A proline set in a loop, its ring offering a small nonpolar surface, is the most distinctive residue of this site on the InlB B-repeat-containing protein of Tannerella forsythia. The binder is a helical miniprotein of 77 residues. All structures and binding effects here are model predictions, and experiments might show something different.

Target sequence: KAWTPANGTATTYTVTNLSAETTVTVAFEAIPAPPPPPPSPVKHRVHFSHTGSGALTATVDNAPIQTGAEVEAGKTVVFTAAPAAGHRVKAWTPANGTATTYTVTNLSAETTVTVAFEAIP

Starting binder: NEMERMERQMAVYNSAMSMLEVLQDQAEAKDDEEAFEASKRTFENILEFVESPRIRRRFMRALRRAEREFRRLRRQQ

Predicted starting complex, target first:
């Protein structure tokens, strides 16, 4: 579909009257300093590991992280446990649950998460 | 910077390899379909972050082999 004409880039300027004799005083103003850079975000290390047979992955904004990664404060870290065949989640630490996901919201401190897998009898 | 980018890709590769090992184990053991599909979803999400198309294709081929084996064994039951 064609671009609409209303979005044209025509440049128009008006020439002002220059007939009067004018004493021009040119003042060179200093170029304003650029704005200060934003403060560096606070980050916290996130540690995670597993015991037993399976895999534990962690993501921030859906992107995988390695254990020991520095993660921006306030972020959500999602941990996903994938038990090996014949195994299940025994417990998360510190949450002490058996679900296959564990979520840390509003990251506010250095955090350590573990999951233990156990064989199903 | 380039070092940070490479470190992030290594995290992606390590996560993908870990999940592929679980998927292969689940397929060979004829694990529960829900467990296999959950592992597959996690793996596919990780692959979205693999920058190299060549490496992503190799991971995808491995996933397809595991999925084919999983479905073949379940049909035999």
């Amino acid at each position: 579909k064609a671009w609409t004409p209303a979005n044209g880039t025509a440049t128009t300027y008006t020439v002002t009257n220059l007939s009067a004799e004018t004493t021009v005083t040119v003042a060179f103003e200093a170029i304003p300093a650029p704005p200060p850079p934003p403060p560096s975000p606070v980050k916290h290390r996130v540690h995670f590991s597993h015991t037993g047979s399976g895999a534990l992955t962690a993501t921030v904004d859906n992107a995988p992280i390695q254990t020991g990664a520095e993660v921006e404060a306030g972020k959500t870290v999602v941990f996903t446990a994938a038990p090996a065949a014949g195994h299940r989640v025994k417990a998360w630490t510190p949450a002490n649950g058996t679900a296959t996901t564990y979520t840390v919201t509003n990251l506010s401190a250095e955090t350590t998460v573990t999951v233990a897998f156990e064989a199903i009898p | 910077n380039e070092m940070e980018r490479m470190e992030r890709q290594m995290a992606v590769y390590n996560s993908a390899m870990s999940m592929l090992e679980v998927l292969q184990d689940q397929a060979e053991a004829k694990d529960d379909e829900e467990a296999f599909e959950a592992s597959k979803r996690t793996f596919e999400n990780i692959l979205e972050f693999v920058e190299s198309p060549r490496i992503r294709r190799r991971f995808m081929r491995a996933l397809r082999r595991a999925e084919r084996e999983f479905r073949r064994l379940r049909r035999q039951q």

The proline is the target's P64, and the binder's V12, I46 and F49 gather around it. F49 also covers target N62 and A63, N45 hydrogen-bonds to the backbone of N62, and A11 rests against target I65 and Q66. Farther along helix 1, binder M19 and V22 lie over a patch formed by target G54, A55, T57 and A82. Binder D25 and Q26 hydrogen-bond to the backbone of target A85 and P83, respectively, and D31 sits against A85.

Each variant is compared with the parent, the best design so far. Edits always name binder residues.

D31I replaces the loop aspartate that leans on target A85. The variant ranks much lower, and the model cannot place it with confidence. A nonpolar neighbor might seem to suit an alanine, but aspartate often stabilizes turns between helices, a role that branched isoleucine may fill poorly.

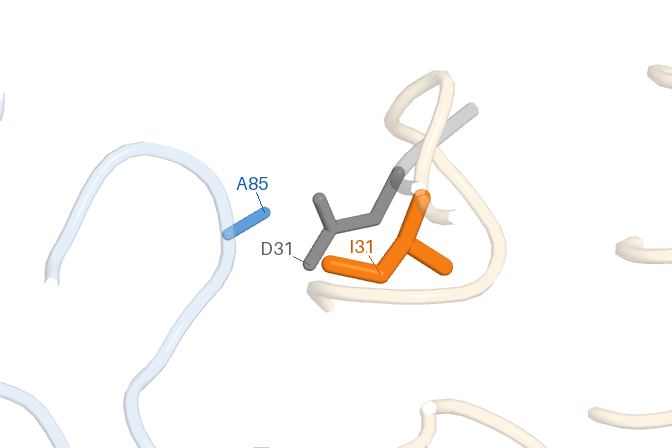
D31I beside target A85, with the old side chain gray, the new one orange and the target's residues blue. These views use one predicted model apiece and draw its polar contacts as dashes; the description keeps to bonds found in a majority of the models.

V22R changes the helix 1 valine that nestles against target G54, A55 and A82. By the model, binding becomes far less likely. No reliable pose emerges, probably because a long, charged side chain finds neither room nor a partner among these small residues.

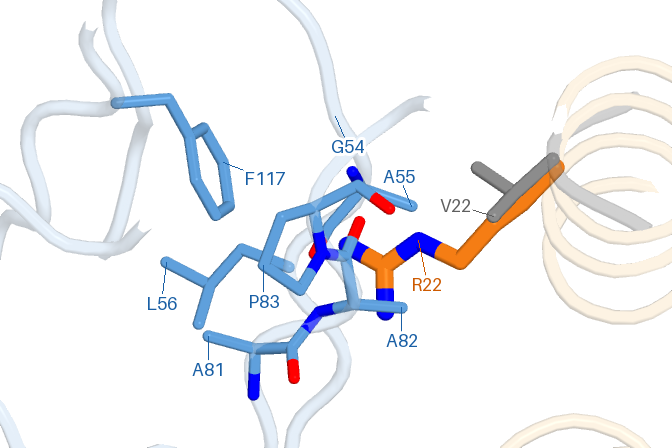
V22R overlaid on the parent's pose, near target G54, A55 and A82.

I46P puts proline in helix 2, where isoleucine lies against target P64. The edit is predicted to be very harmful, leaving the complex uncertain. Proline has no backbone NH to donate and may bend the helix, as well as giving up isoleucine's reach.

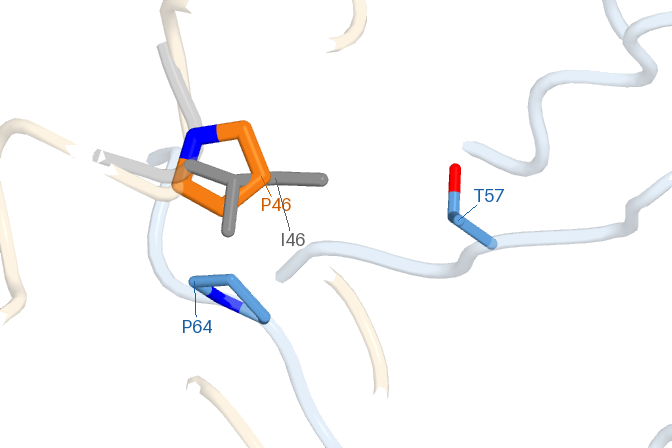
I46P overlaid on the parent's pose, with target T57 and P64.

A29V enlarges a helix 1 alanine that only grazes target A85. This variant ranks higher and becomes the parent. The valine now makes full contact with A85, so its extra methyl groups plausibly fill a gap at the edge of the interface.

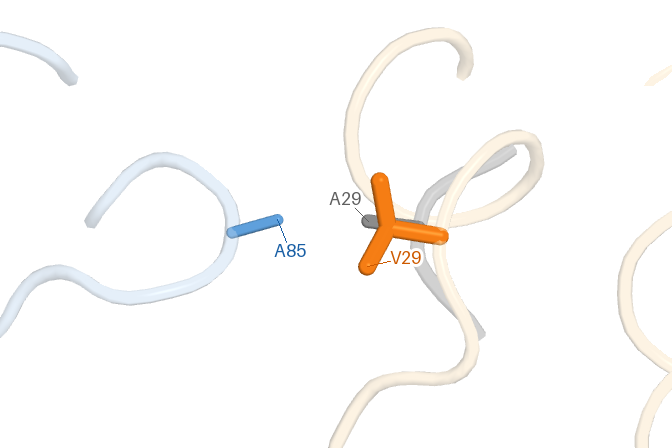
A29V next to target A85.

I46V shortens the isoleucine against target P64 by one carbon. It ranks far below the parent. Valine still touches P64, so the contacts alone do not explain the drop, though a shorter side chain may cover the ring less snugly.

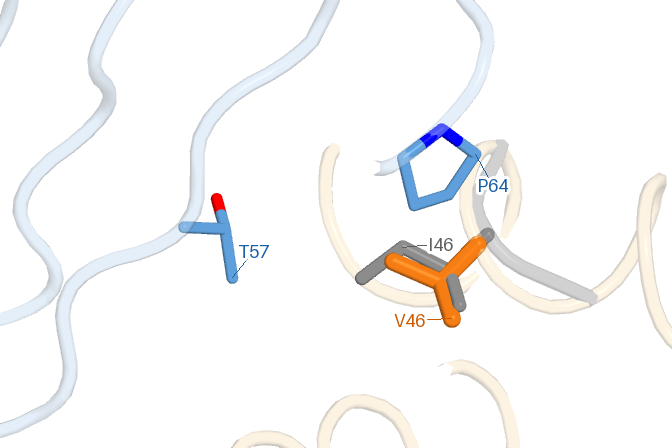
I46V with target T57 and P64.

M19V alters the helix 1 methionine lying across target T57 and A82. The model finds it helpful, and it is carried forward. Valine loses A82 and only brushes A55 and T57. Less contact can evidently be an advantage here, perhaps because a compact side chain lets the helix settle more easily.

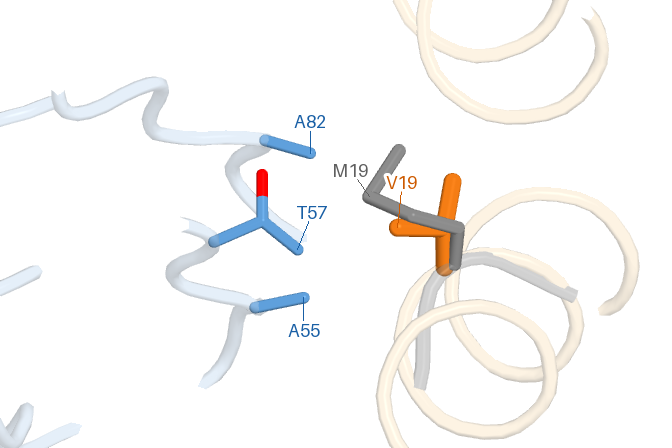
M19V among target A55, T57 and A82.

S39V swaps out a helix 2 serine at the fringe of target A82. Binding is predicted to be much less likely, and the binder's placement becomes unclear. The space that accommodates serine may be too tight for a branched side chain.

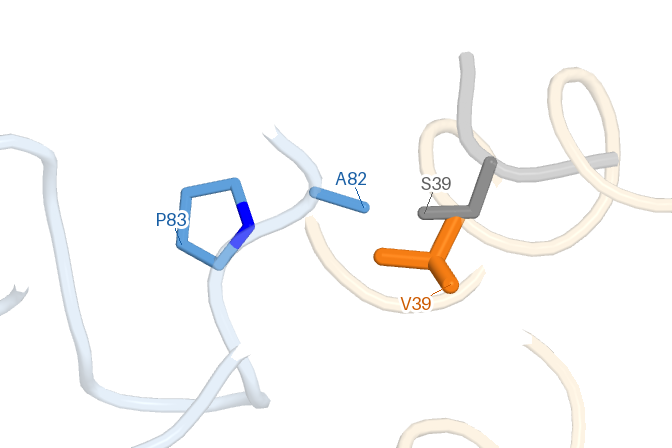
S39V near target A82 and P83.

V22A trims the valine over target G54, A55 and A82. The ranking falls steeply, with no dependable pose. Alanine probably leaves this shallow patch underfilled. Together with the arginine result, this suggests that the position needs a close match in size.

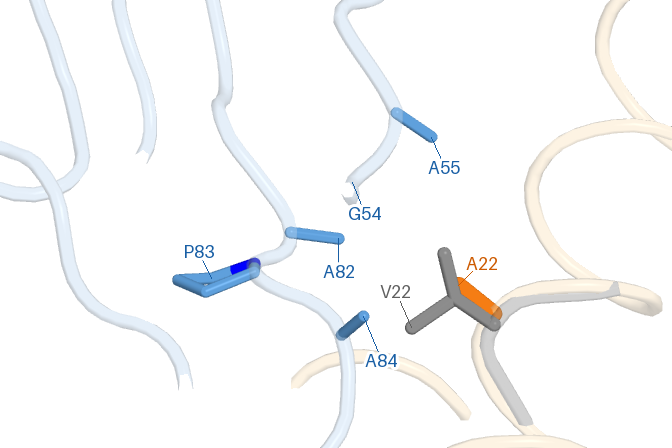
V22A overlaid on the parent's pose, facing target G54, A55 and A82.

A11T+V22L changes both the helix 1 alanine against target Q66 and the valine over G54, A55 and A82. The pair is predicted to be strongly harmful, and the model settles on no clear complex. Either larger side chain could crowd the interface, and their effects cannot be separated.

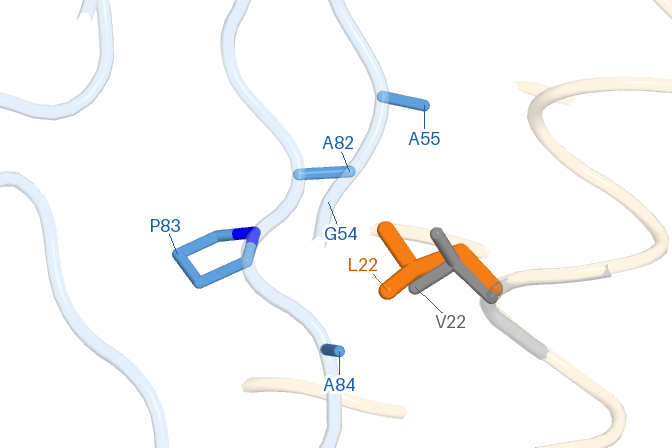
V22L overlaid on the parent's pose, with target G54, A55 and A82.

A11Y places an aromatic ring where alanine meets target Q66. This variant ranks much lower. Tyrosine keeps the Q66 contact, so no lost partner accounts for the result. Its bulk may simply fit poorly where the helix passes close to the target loop.

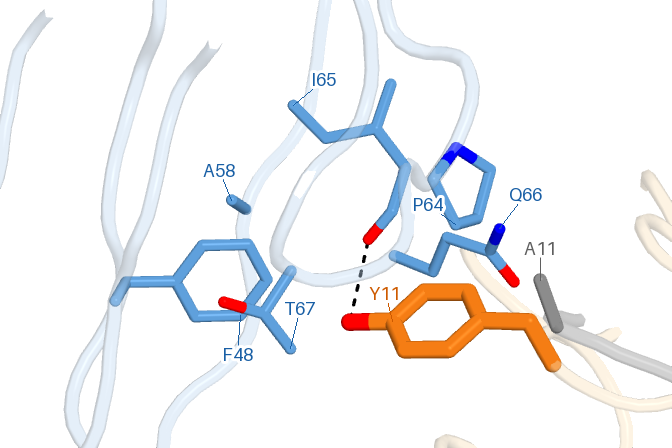
A11Y beside target P64, I65 and Q66.

V29A+V50A returns the valine against target A85 to alanine and shrinks a loop valine that has no lasting target contact. The combination ranks higher and takes over as parent. A29 again only skims A85 and A50 makes no stable contact, but binder N14 gains a hydrogen bond to target Q66. Since valine at 29 helped earlier, V50A may be responsible, perhaps through a small shift in the helices, but it is never tested alone.

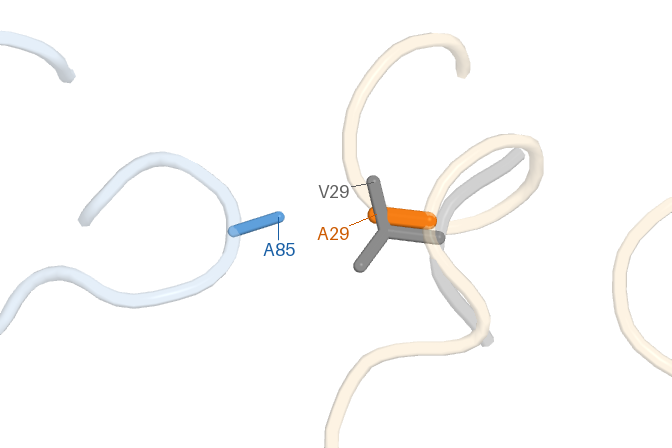
V29A next to target A85.

E69R reverses the charge of a helix 3 glutamate that has no regular contact with the target. By the model, the variant is far less likely to bind. Arginine gains no partner, and the interface offers no explanation. One possibility is that glutamate helps stabilize this arginine-rich helix.

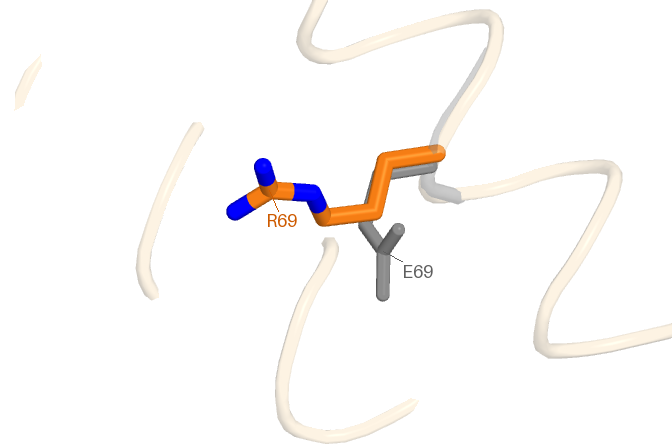
E69R, with no target residue close enough to draw.

N14G removes the helix 1 side chain that hydrogen-bonds to target Q66. The predicted harm is large, and the pose becomes uncertain. Glycine cannot make that side-chain bond and also tends to loosen helices, so both effects may contribute.

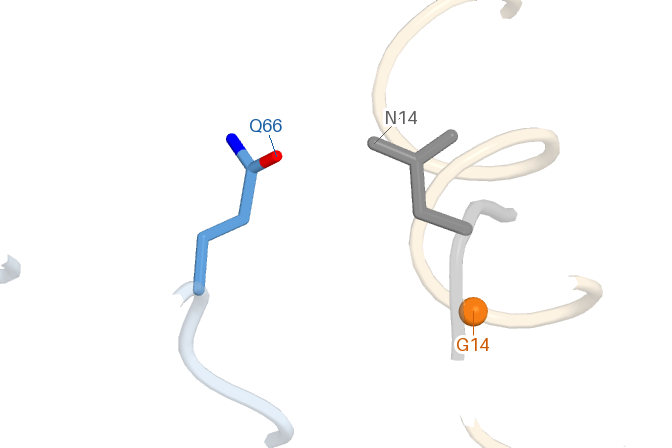
N14G overlaid on the parent's pose, opposite target Q66.

L73V shortens a leucine in the binder's tail, which has no consistent target contact. The edit is predicted to be harmless, ranking about level, and the parent is retained. Valine likewise stays clear of the target, which probably explains the indifference.

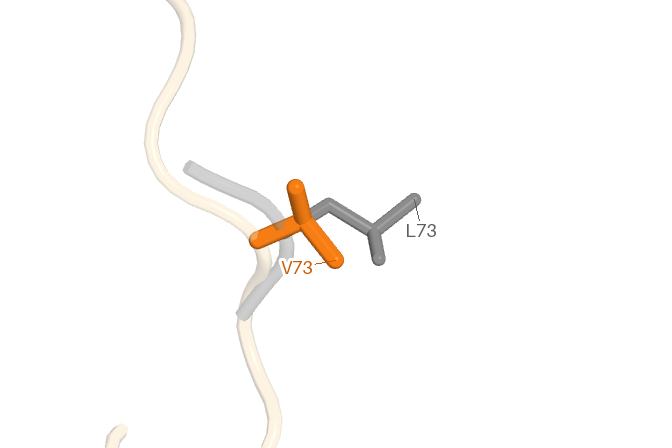
L73V, with no target residue within drawing range.

S15T+M17L edits helix 1 at a serine that lightly touches target T57, P64 and I65 and at a methionine with no persistent target contact. The variant ranks far lower and cannot be positioned reliably. Threonine's added methyl could crowd the target, or leucine could alter the binder's own packing; neither edit is isolated.

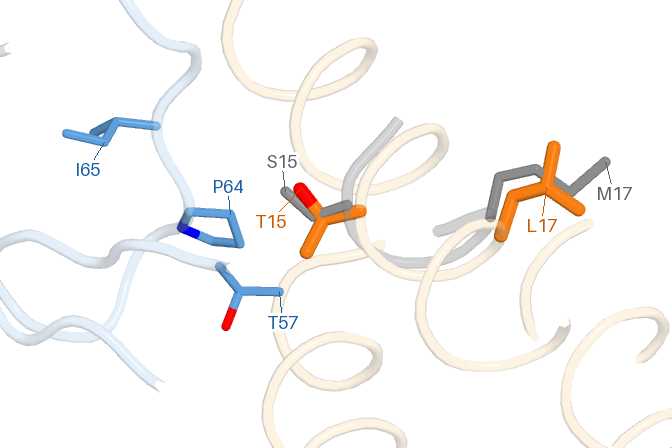
S15T+M17L with target T57, P64 and I65.

D31N+I46V neutralizes the aspartate beside target A85 and shortens the isoleucine on P64. Predicted binding suffers badly, and no trustworthy pose remains. I46V was already very harmful by itself in an earlier parent, so this says little about whether position 31 needs its charge.

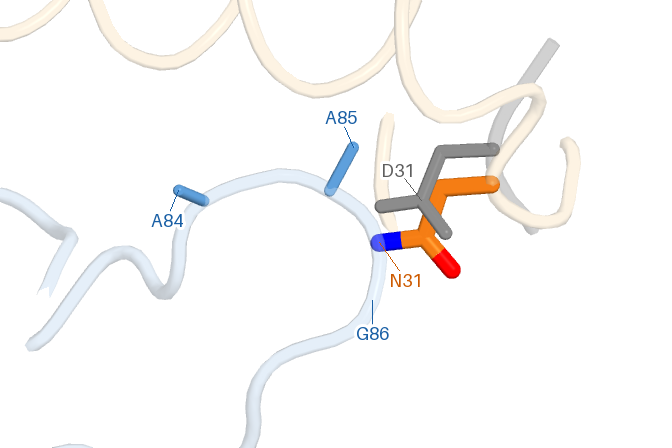
D31N overlaid on the parent's pose, near target A84, A85 and G86.

V22I+F49V lengthens the valine over target G54, A55 and A82 and replaces the helix 2 phenylalanine spanning N62, A63 and P64. Together they rank much lower, with the complex left unresolved. Losing the broad ring may uncover the proline's loop, while isoleucine may overfill the small patch. Either could be the cause.

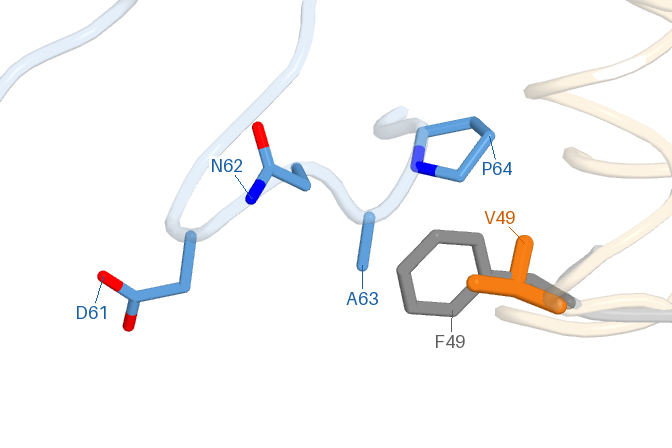
F49V overlaid on the parent's pose, with target D61, N62, A63 and P64.

The best design overall is the one produced by V29A+V50A. Because position 29 is back to alanine, it differs from the start only by M19V+V50A. It ranks far higher than the starting binder, and its predicted interface is confident.

Final binder: NEMERMERQMAVYNSAMSVLEVLQDQAEAKDDEEAFEASKRTFENILEFAESPRIRRRFMRALRRAEREFRRLRRQQ

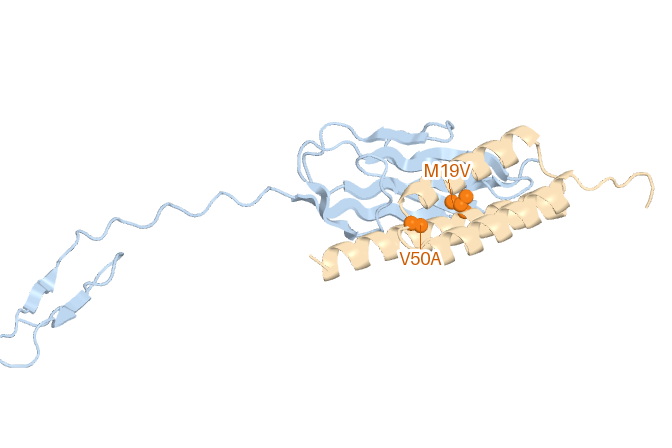
The final complex, with the target pale blue, the binder pale orange and the side chains that differ from the start as orange spheres.

For this target, the predictions favor a close nonpolar fit in two places. Around target P64, binder V12, I46 and F49 provide the cover, with isoleucine clearly preferred to valine or proline at 46. Over target G54, A55 and A82, they favor valine at 22, where both alanine and arginine fare badly. The case for the ring at 49, and against leucine or isoleucine at 22, rests only on combined edits.

Polar contacts flank these patches in the model: binder N14 bonds to target Q66, while D25 and Q26 bond to the backbone of A85 and P83. Beside A85, aspartate is favored over isoleucine at 31, and either alanine or valine can serve at 29.

Elsewhere the predictions mostly favor compact side chains, with alanine at 11, valine at 19, serine at 39 and, less certainly, serine at 15 and alanine at 50. They argue against extra bulk at 11 and 39, proline or glycine in place of the helical contact residues, and charge reversal at 69, even though that residue lies away from the target.